# A nanobody against a DUF2267 protein from Planosporangium

The surface we are looking at was mostly helical, with a patch of acidic side chains, a nonpolar stretch and an exposed arginine. It belonged to a DUF2267 domain-containing protein from Planosporangium, and the binder covering it was a 116-residue nanobody.

Target sequence: MEYSEFLDRVSARARLSPELAERLTRAVLRTLAERIDSGEADDLAGYLPEQVRGYLVKDRISAEGFTLPEFVRRVQLRAEVDPVRAENAVRAVLSVLHDAVEEAEWAELMAQLSLDFRGLFEAAPGSGPGGPSAPPGSR

Starting nanobody: QVQLVESGGGLVQPGGRLRLSCAASGFTFSAALMQWYRQSPGTERELVAAITSVRLRIDYGDSVKGRFTISRDNAKTTVYLEMNSLKPEDTATYYCSAFYGLSIYWGRGTQVTVSS

Modelled complex:
Amino acid sequence: MEYSEFLDRVSARARLSPELAERLTRAVLRTLAERIDSGEADDLAGYLPEQVRGYLVKDRISAEGFTLPEFVRRVQLRAEVDPVRAENAVRAVLSVLHDAVEEAEWAELMAQLSLDFRGLFEAAPGSGPGGPSAPPGSR
Amino acid sequence: QVQLVESGGGLVQPGGRLRLSCAASGFTFSAALMQWYRQSPGTERELVAAITSVRLRIDYGDSVKGRFTISRDNAKTTVYLEMNSLKPEDTATYYCSAFYGLSIYWGRGTQVTVSS
């Protein structure tokens, strides 16, 4: 996925200006790098455009085990935005990451995150990406 | 159409053993995060175990670590839960679950009852 397309999808899904979408993408990816181990961060970086790979560089090998509220708080502080905008950006960036990676690698990422991260995607109808393809019978 | 069908539940004595199976269809099984959850009446659903495909990353709920083993067979599109040293507090409806794409899918559940 190209860099401009990545940011356009984040901007659209989070309802953000291009400048704010870029700032929040940086904040989310840097926070994600802290939350996941170095092996997962390296794997994700391989699917991303060059311009954002640096945000997944970790200071340490191990993951910090914080939950979604702390993830959102760190994004809020890094991007200097309100909590609602920060959470929407987390949801948007993760959903664009899903578009960018192979499905099996997405499963590896989501397995490292705490269970409350999966709750981001049980949202009400109409919050999915353009043209969602959820399998029939999703509960 | 996604289908998750659990089997292998039943009544067992404390200290006993059971093996649950979940047959899956309607999605790319080898690309899904497969999970077991359980729920007793009046409680919230809790994670029992989870397993990925590529790196076979495995997580367990604290209350079942060392007693339960999750595994998967991608060729049979089936996930298993081997339950050992069962206790009365393990009594619950056990649900197979798949996290695939941006959605969580659930089976109908199978009852496990641990009672003397």

Numbering runs sequentially along each chain and follows no antibody scheme. At the start, the nanobody's CDR1 lay by target Glu103 and Ala111, CDR2 faced Glu108 and its acidic neighbors, and CDR3 covered the area around Trp106. Every structure and binding change here was predicted by computer, and none was observed in an experiment. In each round, a script made replacements in the running best.

## Round 1: Val54His + Ile104Met

With Val54His + Ile104Met, predicted affinity was higher. In CDR2, histidine kept valine's contact and backbone hydrogen bond with target Glu108 and also reached target Ala104. In CDR3, methionine rested against target Arg118, as isoleucine had. Either replacement could have helped, and both entered the running best.

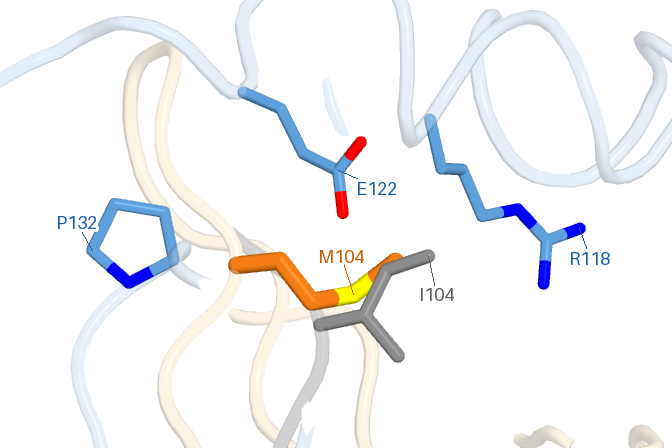
Ile104Met near target Arg118, Glu122 and Pro132, with the old side chain gray, the new one orange and target residues blue. Only one of the repeated predictions is pictured each time, with dashes for its possible hydrogen bonds; the text follows the consensus of the predictions, so the two can differ.

## Round 2: Phe99Pro + Ser103Glu

Phe99Pro + Ser103Glu made predicted binding much weaker, and the nanobody could not be placed reliably. Its Phe99 had lain against target Trp106, Met110 and Arg118, while its Ser103 had no steady partner. Losing the aromatic ring was a plausible cause, though two CDR3 positions changed at once.

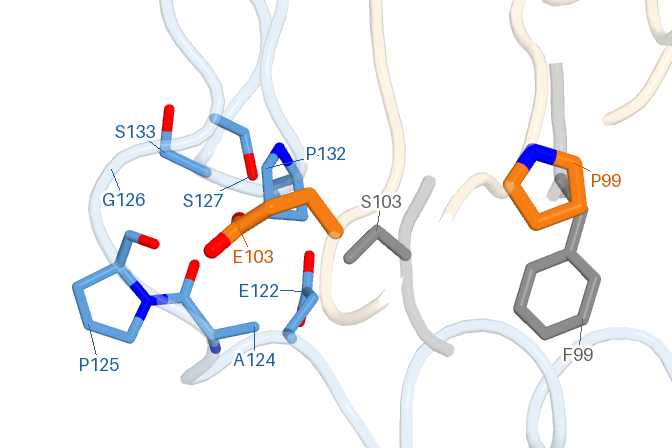
Phe99Pro + Ser103Glu laid onto the earlier pose, near target Glu122, Ala124 and Pro132.

## Round 3: Arg55Asn

Predicted affinity decreased with Arg55Asn. This CDR2 arginine had formed salt bridges with target Glu40, Asp43 and Glu105. Asparagine kept the contact and backbone hydrogen bond with Glu108, but the bridges vanished and the pose shifted. We can infer that the acidic patch favored a long, positive side chain.

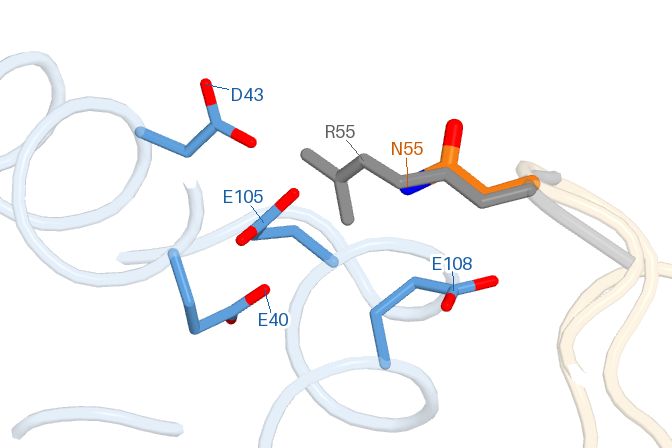
Arg55Asn with target Glu40, Asp43, Glu105 and Glu108.

## Round 4: Phe99Leu + Tyr100Leu

Phe99Leu + Tyr100Leu gave a far poorer predicted binder. Of Phe99's three target partners, leucine kept only Met110. Position 100 lost its hold on target Glu103, and the nanobody's Ala31 left target Ala104. Leucine was greasy too, but apparently could not stand in for at least one of these flat rings.

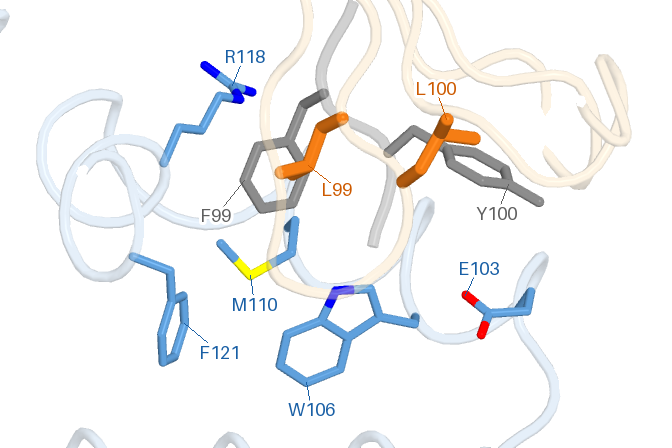
Phe99Leu + Tyr100Leu with target Glu103, Trp106, Met110 and Arg118.

## Round 5: Ser103Pro

Ser103Pro lowered predicted affinity sharply and left no trustworthy pose. The nanobody's serine had made no steady target contact, so lost contacts could not explain this. Proline restricts the backbone and lacks an amide hydrogen, so it may have distorted CDR3.

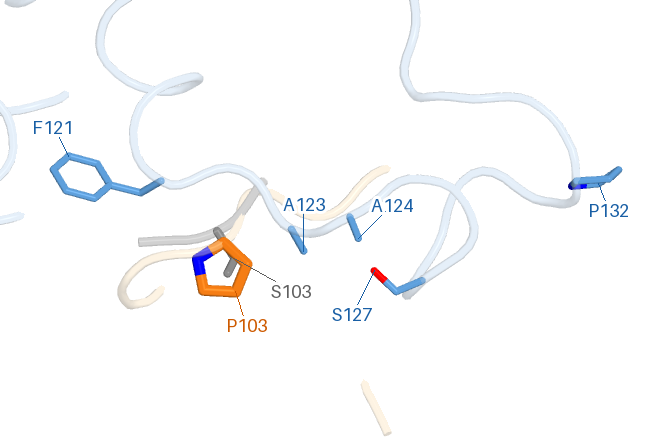
Ser103Pro near target Phe121, Ala123 and Ala124.

## Round 6: Leu33Met + Arg55Ser

Leu33Met + Arg55Ser was expected to be a much weaker binder, and its placement was uncertain. Leu33, in CDR1, had touched target Ala111 and Arg118. Serine could not supply the salt bridges of Arg55, which probably hurt, but methionine's share remained unknown.

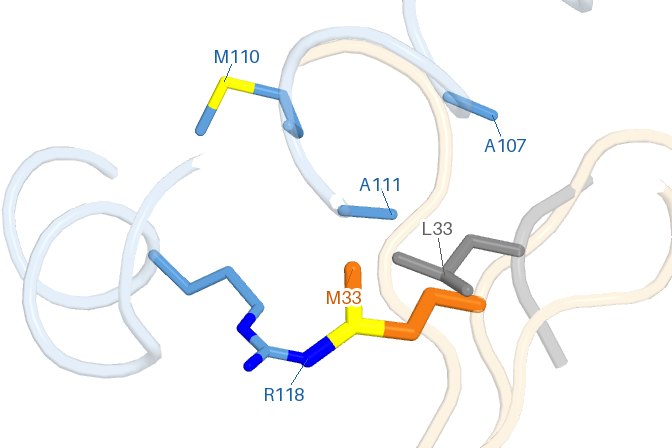
Leu33Met with target Ala107, Met110, Ala111 and Arg118.

## Round 7: Leu56Val + Leu102Pro

Predicted binding was far weaker after Leu56Val + Leu102Pro. Position 56 only grazed target Glu108, before and after. But Leu102, in CDR3, had nestled among target Ser95, His98, Trp106 and Phe121, and proline merely brushed His98 and Phe121. The nanobody's Phe99 also lost target Arg118, and its Gly101 lost a backbone hydrogen bond to target Trp106. That made proline the likelier cause.

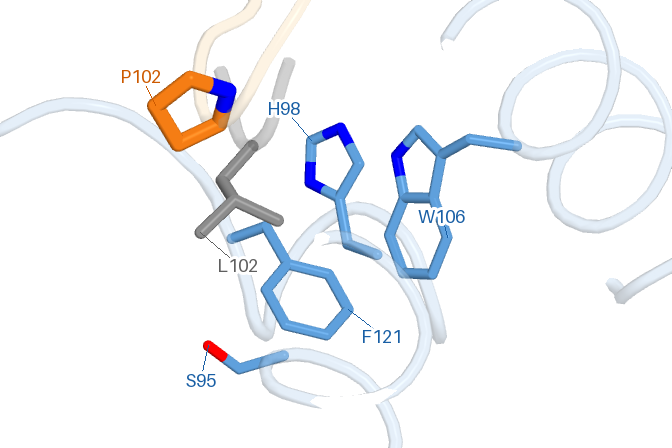
Leu102Pro with target Ser95, His98, Trp106 and Phe121.

## Round 8: Met104Val

Met104Val brought a large decrease in predicted affinity. The nanobody's contact from this position to target Arg118 gave way to a hydrogen bond between its backbone and that of target Ala124. Valine, smaller than methionine or the original isoleucine, was perhaps too short to reach the arginine.

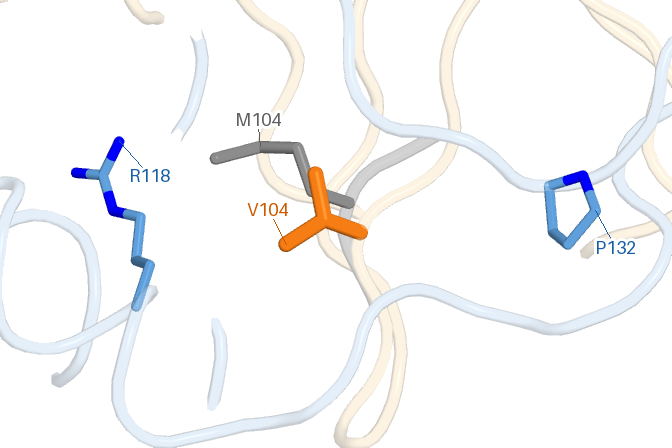
Met104Val with target Arg118 and Pro132.

## Round 9: Met104Asp

Met104Asp was a much poorer predicted binder too, with no dependable pose. You might expect an acid to suit target Arg118. But methionine had offered it a nonpolar surface, which a short, charged side chain presumably could not replace.

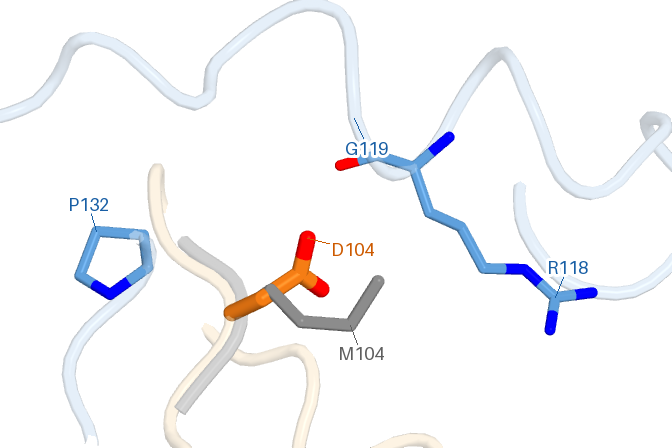
Met104Asp laid onto the earlier pose, near target Arg118, Gly119 and Pro132.

## Round 10: Arg57Ile + Tyr100His

With Arg57Ile + Tyr100His, predicted affinity was far lower and the complex could not be modelled with confidence. Arg57, in CDR2, had formed a salt bridge with target Glu108 and lain along Ala111 and Gln112. Tyr100 had touched target Glu103. Either the lost charge or the smaller ring could have mattered.

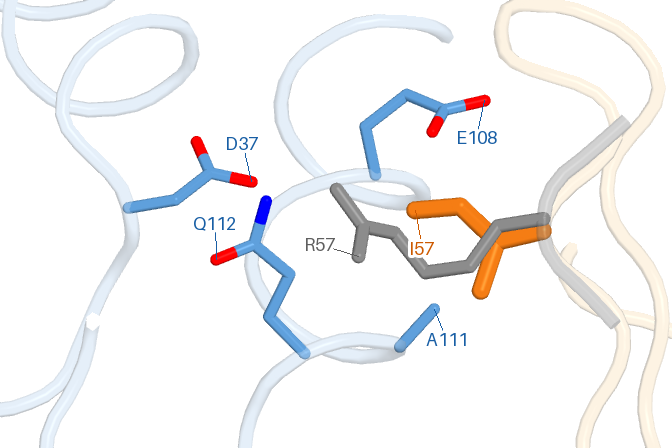
Arg57Ile with target Asp37, Glu108, Ala111 and Gln112.

## Round 11: Leu56Gly

Leu56Gly increased predicted affinity. Both residues made only glancing contact with target Glu108, so the contacts did not explain the gain. Glycine's flexibility may have eased CDR2 between its two arginines. It was carried into the running best.

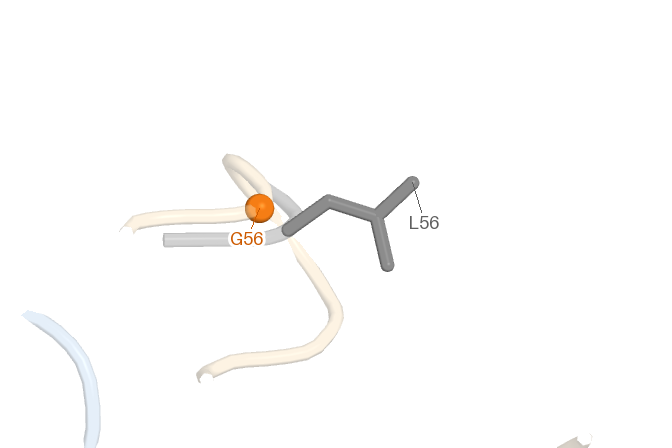
Leu56Gly, with no target residue close enough to be drawn.

## Round 12: Arg55Lys + Met104Phe

Arg55Lys + Met104Phe left predicted affinity about the same. Lysine preserved the salt bridges to target Glu40, Asp43 and Glu105. Phenylalanine still met target Arg118 and added Glu122. This fitted a need for positive charge at nanobody position 55 and nonpolar bulk at 104, although opposing effects could have cancelled. Neither replacement was kept.

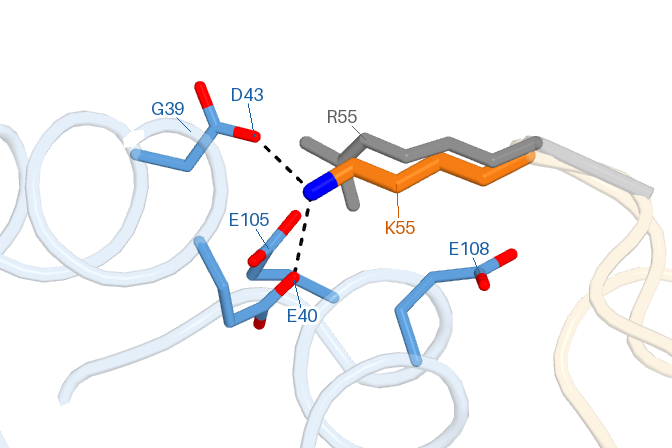
Arg55Lys with target Glu40, Asp43, Glu105 and Glu108.

## Round 13: Leu33Glu

Predicted binding became much weaker with Leu33Glu, and no convincing pose emerged. The nanobody's leucine had sat against target Ala111 and Arg118. Even with that arginine nearby, burying a charge in this largely nonpolar spot was probably costly.

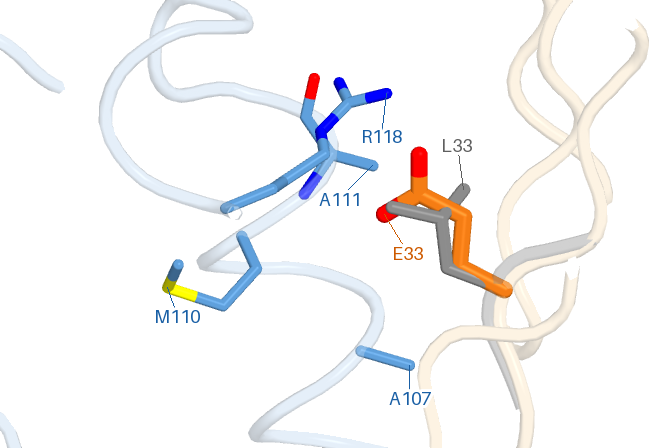
Leu33Glu laid onto the earlier pose, with target Ala107, Met110, Ala111 and Arg118.

## Round 14: Ala50Asp

Ala50Asp was expected to be a stronger binder. This CDR2 alanine had scarcely reached target Arg118, whereas aspartate formed a salt bridge with it. The nanobody's Leu33 also gained contact with target Met110. Here, it seems, an acid could meet the arginine's charged tip without sacrificing nonpolar contact. Asp50 joined the running best.

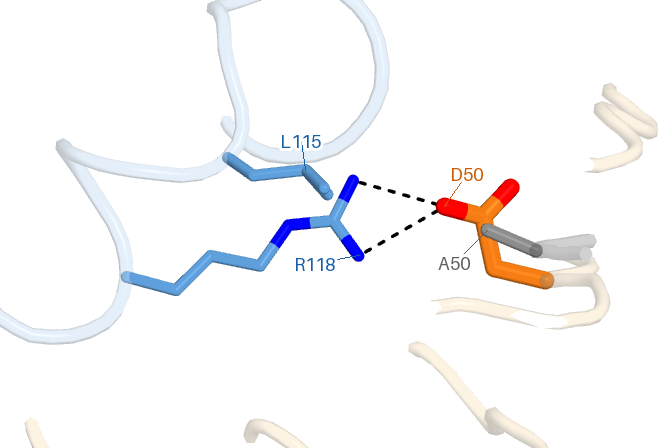
Ala50Asp with target Leu115 and Arg118.

## Round 15: Leu33Val

Predicted affinity was lower with Leu33Val. Valine kept target Ala111 and picked up Ala107, but lost Met110 and Arg118, while the nanobody's Ala31 lost target Ala104. Being nonpolar was apparently not enough, and leucine's reach seemed to count too.

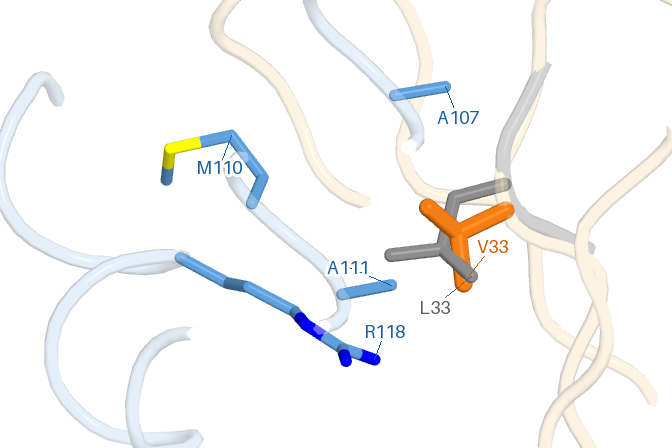
Leu33Val with target Ala107, Met110, Ala111 and Arg118.

## Round 16: Ser53Thr + Tyr100Pro

Ser53Thr + Tyr100Pro yielded a far poorer predicted binder whose position was unresolved. Ser53, in CDR2, had hardly met target Glu108. Proline removed the ring that leaned on target Glu103 and may have bent CDR3, but the two replacements were not separated.

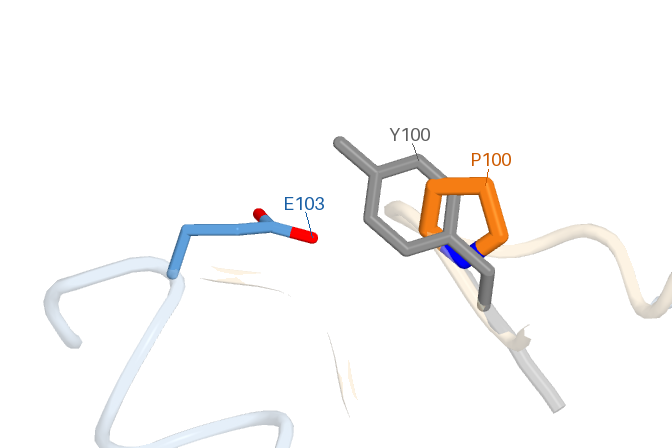
Tyr100Pro with target Glu103.

## The final design

The best design came from round 14 and carried Ala50Asp + Val54His + Leu56Gly + Ile104Met. Its predicted binding was far stronger than that of the starting nanobody, and its interface was modelled with confidence. Framework residues Arg45, Tyr95 and Trp106 also met the target's tail between Ser133 and Ser138, although no round tested them.

Final nanobody: QVQLVESGGGLVQPGGRLRLSCAASGFTFSAALMQWYRQSPGTERELVADITSHRGRIDYGDSVKGRFTISRDNAKTTVYLEMNSLKPEDTATYYCSAFYGLSMYWGRGTQVTVSS

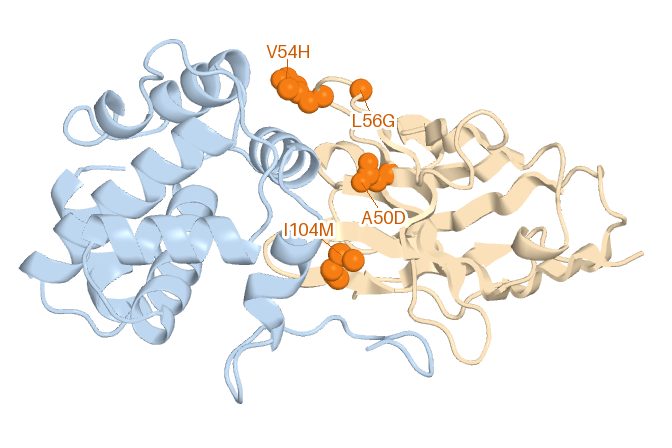
The final complex, with the target pale blue, the nanobody pale orange and side chains that differ from the start as orange spheres.

## What this target wants

So what did the predictions favor? Facing target Glu40, Asp43 and Glu105, they favored a long, positive side chain at nanobody position 55. Around target Arg118, they favored aspartate at 50, leucine at 33 and a sizeable nonpolar residue at 104. Glycine was preferred to leucine at 56, for reasons the contacts did not reveal.

They also favored keeping the nanobody's Phe99 and Leu102 against the patch around target Trp106, its Tyr100 against target Glu103, and its Arg57 along target Ala111 and Gln112, though these were only ever changed in pairs of replacements.

And they argued against proline in CDR3, a neutral residue at nanobody position 55, and valine or an acid at 33 or 104. A nearby opposite charge was not enough: of the three acids placed beside target Arg118, only Asp50 raised predicted affinity.